Biochemist: The target is a CENP-V/GFA domain-containing protein from Pseudomonadota, possibly just one domain of it. Where does the nanobody sit?

Target: MDEKHQGGCFCGKLRYETVGEPTRTAVCHCRYCQLRTGTAFGISVYFNTDQVTFNVAPSKTYSYDTEGGNTVVLTRCANCGTNVSWKMSLEALKDTIGIAGGTFDPPTFWYEVEREVFARSKADFCQVSSPQSFETSPVSKPVREDGGRLKGST

Starting nanobody: QVQLVESGGGLVQPGGSLRLSCAASGFTFSNHLMSWVRQAPGEGFEWVSSIFASGTPVDGDSAKGRFTTSRDDAKNTLYLQMSNLQPEDTGVYYCATPEPGFISWEFASWGQGTQVTVSS

Computed backbone of the complex, before any changes:
Amino acid sequence: MDEKHQGGCFCGKLRYETVGEPTRTAVCHCRYCQLRTGTAFGISVYFNTDQVTFNVAPSKTYSYDTEGGNTVVLTRCANCGTNVSWKMSLEALKDTIGIAGGTFDPPTFWYEVEREVFARSKADFCQVSSPQSFETSPVSKPVREDGGRLKGST
Amino acid sequence: QVQLVESGGGLVQPGGSLRLSCAASGFTFSNHLMSWVRQAPGEGFEWVSSIFASGTPVDGDSAKGRFTTSRDDAKNTLYLQMSNLQPEDTGVYYCATPEPGFISWEFASWGQGTQVTVSS
């Protein structure tokens, strides 16, 4: 039996529903996730695209390239700005969609976090309980080096 | 092969009521979020409401307090009960279901629309 979970943005206009279990879950300490959230890390909950539906509420996107050669397209609510989801260009990830893990309705953290990625940029005050921890990522290798405000740090 | 057919529109006086229906086929209706969207003459599209596969509705600003969205999964039908209609509610009302994993209006499946006209 496939369980369903709902979530969405702060104002309640951009909503989604997921069916079944995520394919991957991670806490991500990378600078992009820190900037996306304005917090110490992001929580990435990945599904196959056929597991997620969104309502047709107004949204906006922002696209960027990562050190790992991935193009990420973030989607946010056009009204309140909450970043809800993203799609990615890497071949291993192209048929998946990421959900911002804190946007699920209660019980918000119904899923288990399987891994911690980009630990090289983890804030000193953070500790994450997960079975695996990666200095960068198990699914990509750097194809460039960011500088300035985008540079990862230890 | 997704088909969505809206009906129930018409001419009503201000303060009146209408019930719109959307008959769906070509997909597993009970697994899909469904939405109502409207377009007034010369305007862009406005999201009216959505209802998840679970039956939980989400209302846009124009629907709160006046419109009720429901679904009957046994009949593959989406409903919009509208009350206290005003001239600014005039427009073409569409039902839509997004493609899984997409939130772009261009990739949603849409019906042909039903006209709602509110005037004295």

Structural biologist: Mainly along target residues Thr49 to Ser59, and beside Lys13 to Glu17. All structures here are computed models, and the binding outcomes are predicted from them, not measured. Numbering runs sequentially along each chain, without an antibody scheme. Each candidate alters the template, the best nanobody so far.

Biochemist: What does alanine in place of Gly101, in CDR3, do?

Structural biologist: Predicted binding is reduced. The glycine's backbone hydrogen-bonds to the backbones of target Thr49 and Val52. With alanine the nanobody cannot be placed reliably, perhaps because even a methyl group disturbs that close approach.

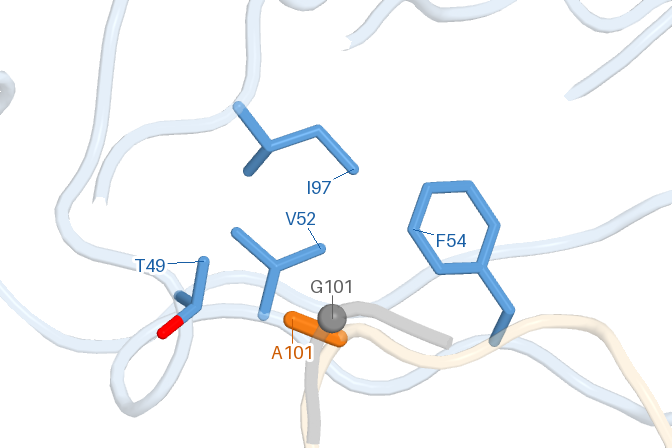
Alanine (orange) in place of Gly101 (gray), with target Thr49, Val52, Phe54 and Ile97 in blue. Throughout, dashed lines are the polar contacts of just the one model drawn; the text goes by what most predictions agree on, which may be fewer bonds.

Biochemist: Serine in place of Asn31 in CDR1, with leucine in place of Phe102 in CDR3?

Structural biologist: Predicted binding is essentially unchanged, so the template stays. Asn31 has no stable contact and Phe102 only grazes target Phe54, so there may be little to lose, though this candidate's placement is uncertain.

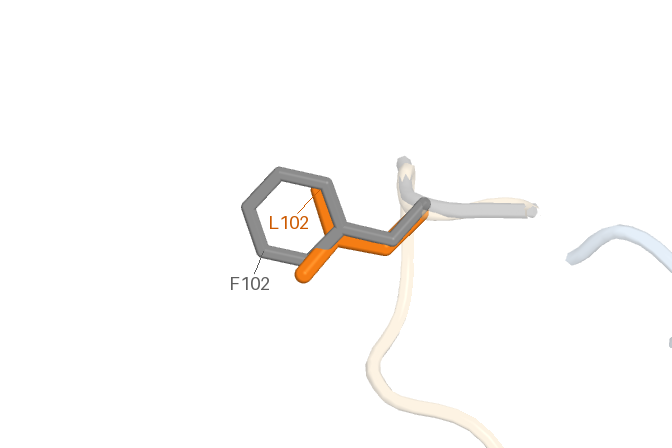
Leucine in place of Phe102, with no target residue near enough to draw.

Biochemist: Histidine in place of Gly101 and glutamate in place of Phe102?

Structural biologist: The pair is predicted to be harmful. No dependable arrangement emerges, and histidine may crowd the backbone pairing that glycine allows.

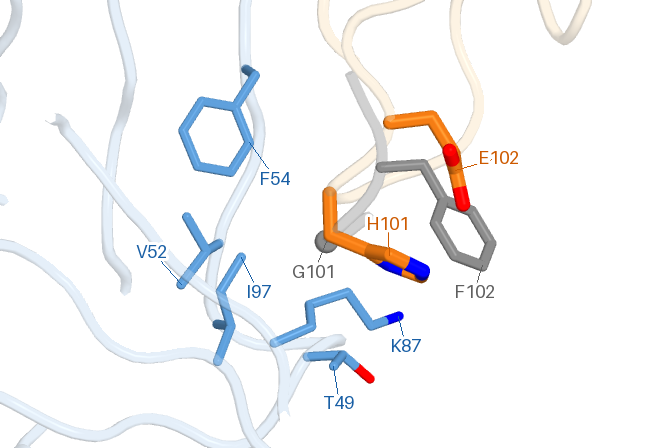
Histidine and glutamate in place of Gly101 and Phe102, near target Thr49, Val52 and Phe54.

Biochemist: Valine in place of Pro100, in the same loop, and glutamate in place of Gly101?

Structural biologist: They reduce predicted binding. Pro100 rests against target Asp50 and may brace the loop, but the new contacts are unresolved, and losing glycine could be explanation enough.

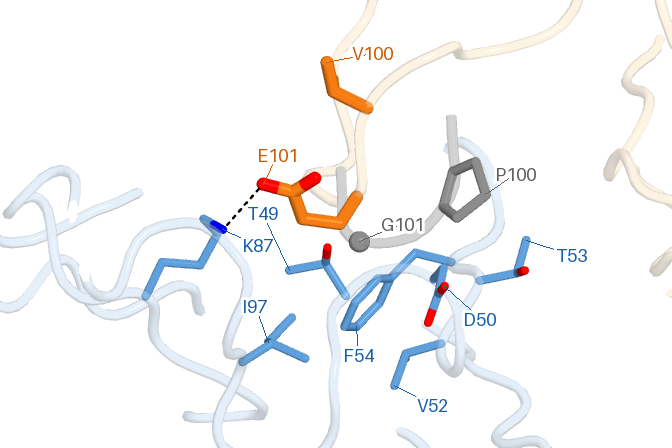
Valine and glutamate in place of Pro100 and Gly101, near target Thr49, Asp50 and Val52.

Biochemist: Threonine in place of Ser54 in CDR2, plus aspartate in place of Gly101?

Structural biologist: Harmful, by prediction. Ser54 hydrogen-bonds to target Gln6. Threonine keeps a hydroxyl, but the model is too uncertain to show whether that bond or the backbone pairing survives.

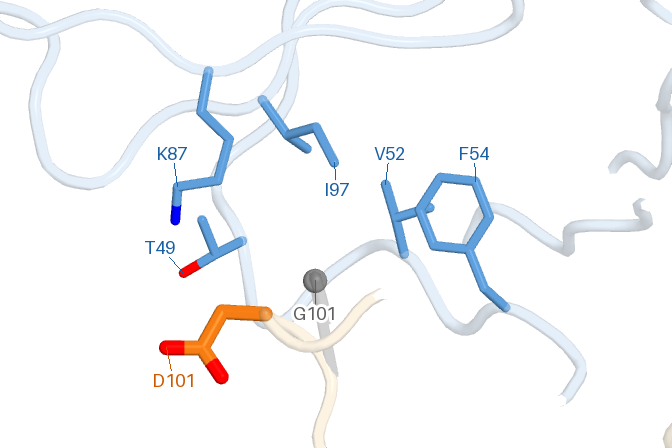
Aspartate in place of Gly101, near target Thr49, Val52 and Lys87.

Biochemist: That same threonine, with glutamine in place of Gly101?

Structural biologist: Predicted binding is again reduced, with no clear placement. Glutamine is neutral, which suggests that size or backbone flexibility matters here, beyond charge.

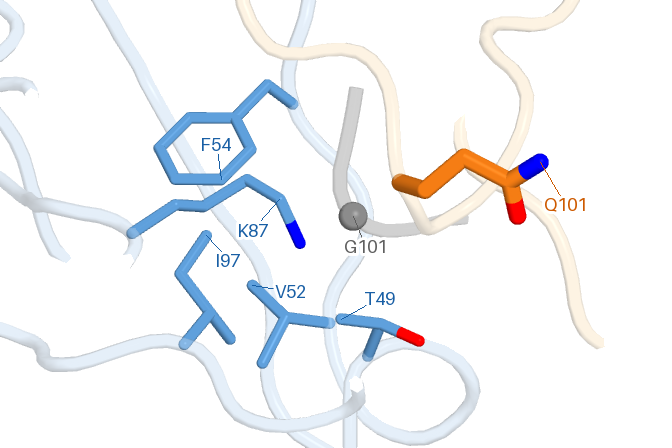
Glutamine in place of Gly101, near target Thr49, Val52 and Lys87.

Biochemist: Methionine in place of Ser50 in CDR2, and leucine in place of Pro100?

Structural biologist: This candidate has reduced predicted binding. The original residues touch target Asn55 and Asp50 respectively, while their replacements cannot be located with confidence. Added bulk or a looser loop could be responsible.

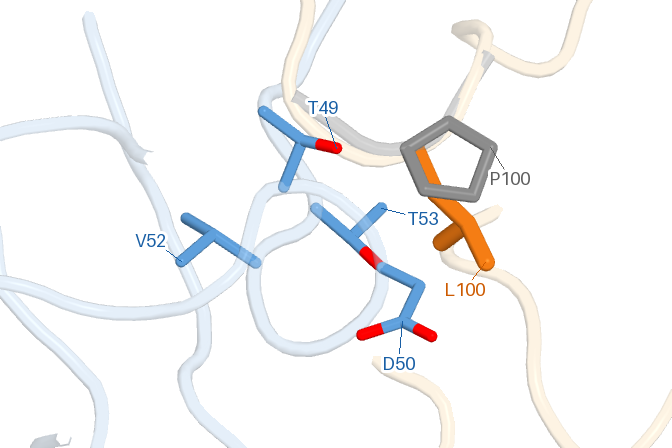
Leucine in place of Pro100, near target Asp50 and Thr53.

Biochemist: Alanine in place of Val58 in CDR2, and serine in place of Phe102?

Structural biologist: Predicted binding is improved, and this becomes the template. Alanine keeps valine's contact with target Arg15 and adds Asn55, while serine, like phenylalanine, only brushes target Phe54. The binder's Phe52 gains target Thr53 and Phe54, its Trp47 trades target Lys13 for Asn55, and its Ser54 loses the Gln6 bond. Smaller side chains may let the surfaces resettle, but neither substitution can be credited alone.

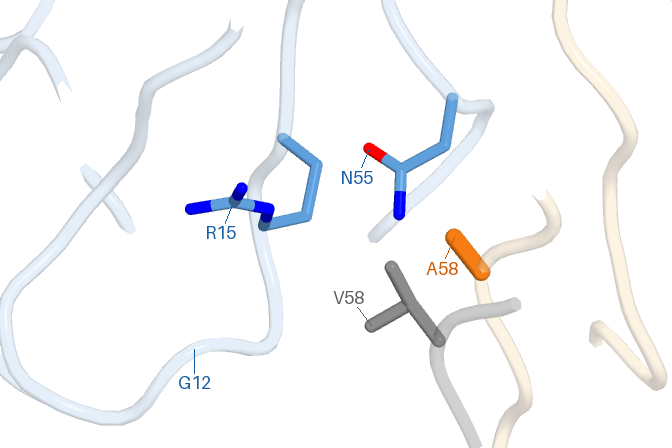
Alanine in place of Val58, near target Gly12, Arg15 and Asn55.

Biochemist: Aspartate in place of Phe52 in CDR2, and leucine in place of Gly101?

Structural biologist: Predicted binding is greatly reduced, and no trustworthy complex emerges. Phe52 spans target Arg15 to Glu17 and Thr53 to Asn55, a surface that a small, charged aspartate probably cannot cover. Leucine may also disrupt the backbone bond to target Val52.

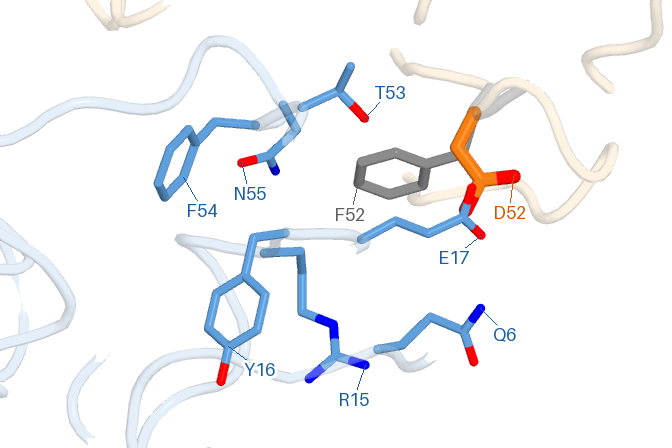
Aspartate in place of Phe52, laid onto the earlier design's pose, near target Arg15, Tyr16, Glu17 and Phe54.

Biochemist: Proline in place of Ile103, in CDR3?

Structural biologist: It is predicted to be very harmful to this template. Isoleucine lies against target Phe54 and Thr75. Proline restricts the backbone and might distort the loop, but its contacts are undetermined.

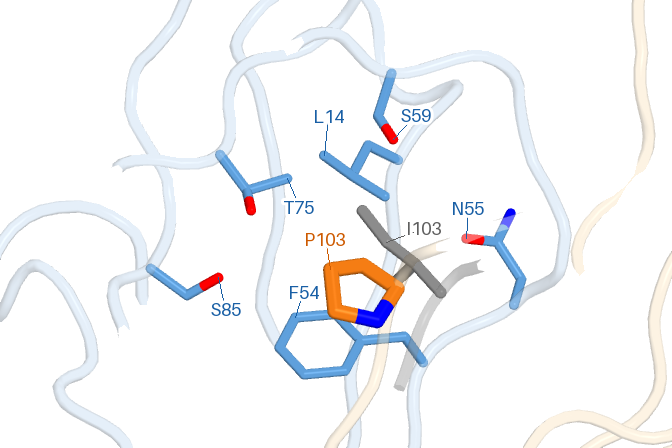
Proline in place of Ile103, near target Phe54, Thr75 and Ser85.

Biochemist: Leucine in place of Pro98, also in CDR3?

Structural biologist: That is predicted to be helpful, and it joins the template. Proline touches target Val56, whereas leucine reaches Phe54 too, plausibly burying more of this hydrophobic patch. The binder's Ser35 and Val37 also close on Val56, with Ser35 hydrogen-bonding to its backbone, although some contacts with target Thr53 and Asn55 go.

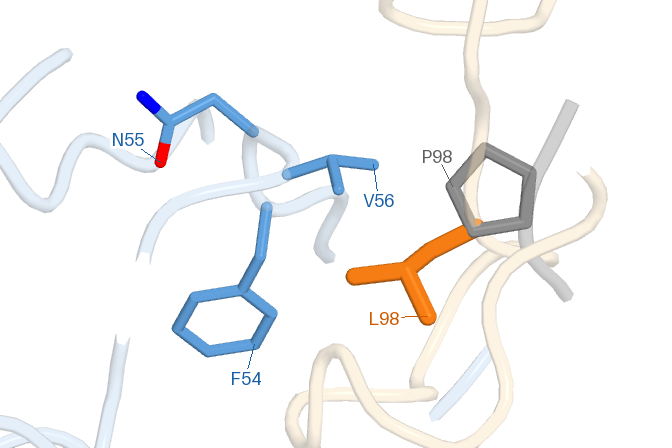
Leucine in place of Pro98, near target Phe54, Asn55 and Val56.

Biochemist: Phenylalanine in place of Leu33 in CDR1, with valine in place of Thr97 in CDR3?

Structural biologist: Together they reduce predicted binding. The ring keeps leucine's contacts with target Thr53 to Asn55 and adds Arg15 and Tyr16, while position 97 still only skims target Val56. However, the binder's Phe52 loses target Tyr16, its Val37 loses Val56, and its Ser54 loses a hydrogen bond to Glu17. The ring may be displacing its neighbours.

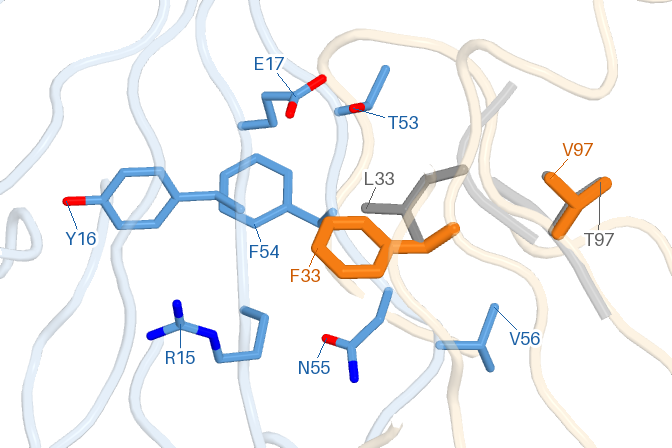
Phenylalanine and valine in place of Leu33 and Thr97, near target Arg15, Tyr16, Phe54 and Val56.

Biochemist: Lysine in place of Asn31, with proline in place of Ile103?

Structural biologist: Predicted binding is improved, and both enter the template. Lysine, like asparagine, hardly reaches target Thr53. Proline keeps isoleucine's current partners, target Phe54, Thr75, Lys87 and Ile97, and the binder's Trp105 gains contact and a backbone hydrogen bond with target Ser59. The earlier proline candidate lacks both Leu98 and Lys31, so either might explain the reversal; the contacts don't settle which.

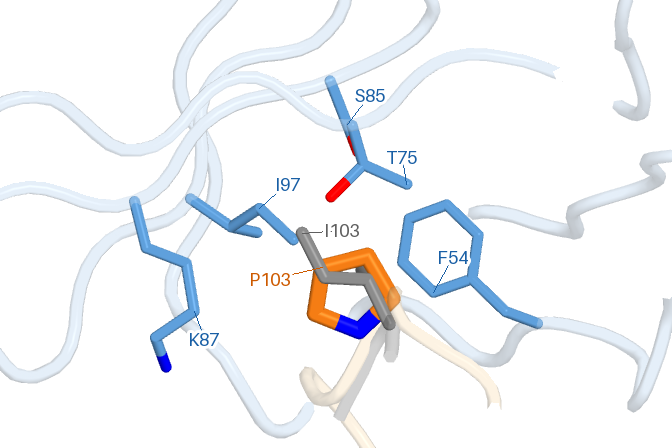
Proline in place of Ile103, near target Phe54, Thr75, Lys87 and Ile97.

Biochemist: Aspartate in place of Thr56, in CDR2?

Structural biologist: It is predicted to be harmless but no help, and is not kept. A glancing contact with target Gln6 becomes a hydrogen bond, possibly offset by repulsion from target Glu17.

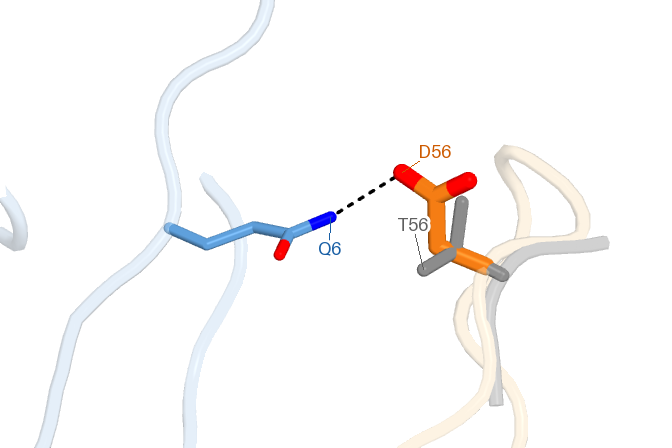
Aspartate in place of Thr56, near target Gln6.

Biochemist: Tryptophan in place of Pro103 and asparagine in place of Trp105, both in CDR3?

Structural biologist: Predicted binding is sharply reduced. Position 103 keeps most partners, trading target Thr75 for Val73. Trp105 lies along target Val56 to Ser59, whereas asparagine offers only a hydrogen bond to the backbone of Ala57. Losing that broad cover is a plausible cause, though neither substitution is isolated.

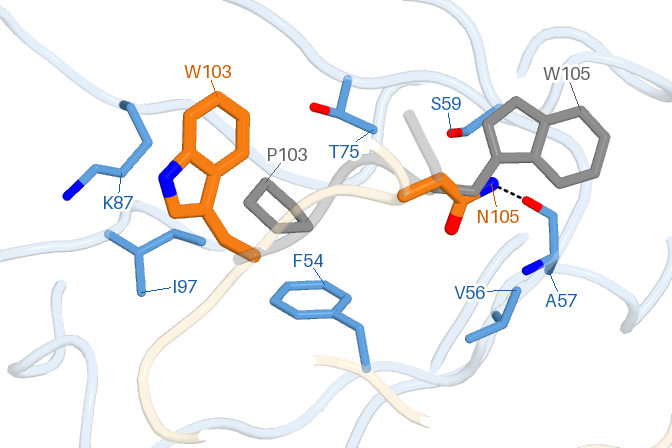
Tryptophan and asparagine in place of Pro103 and Trp105, near target Phe54, Val56, Ala57 and Ser59.

Biochemist: Which design is best overall?

Structural biologist: The one carrying Lys31, Ala58, Leu98, Ser102 and Pro103. Its predicted binding is greatly improved over the start, and its interface is modelled with confidence.

Final nanobody: QVQLVESGGGLVQPGGSLRLSCAASGFTFSKHLMSWVRQAPGEGFEWVSSIFASGTPADGDSAKGRFTTSRDDAKNTLYLQMSNLQPEDTGVYYCATLEPGSPSWEFASWGQGTQVTVSS

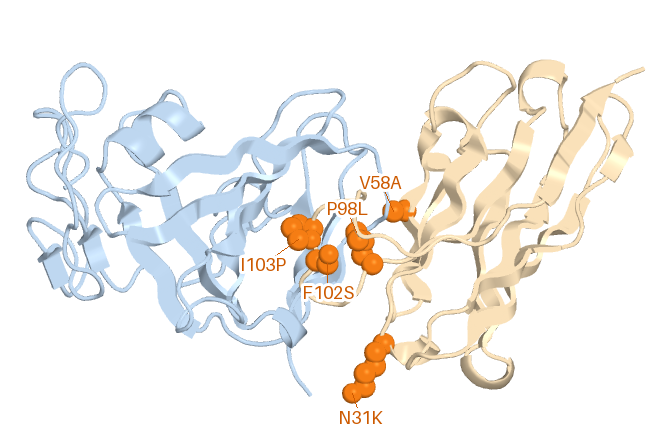
The final complex, with the target pale blue, the binder pale orange and the substituted side chains as orange spheres.

Biochemist: What does this target want from a binder?

Structural biologist: The predictions favor hydrophobic cover for target Phe54 and Val56, supplied by the binder's Leu33, Leu98, Pro103 and Trp105, with framework Val37 and Trp110. They favor an aromatic ring at binder position 52 against target Arg15 to Glu17, and glycine at 101 for backbone pairing. Polar anchors complete the modelled interface: the binder's Ser35 bonds to the backbone of target Val56, and its Asp61 forms a salt bridge with target Lys13.

Small side chains at binder positions 58 and 102 are favored together, while proline at 103 depends on the surrounding sequence. The predictions argue against a side chain at 101 and, less certainly because those substitutions come in pairs, against extra bulk at 33, replacing Pro100, or small polar residues at 52 and 105.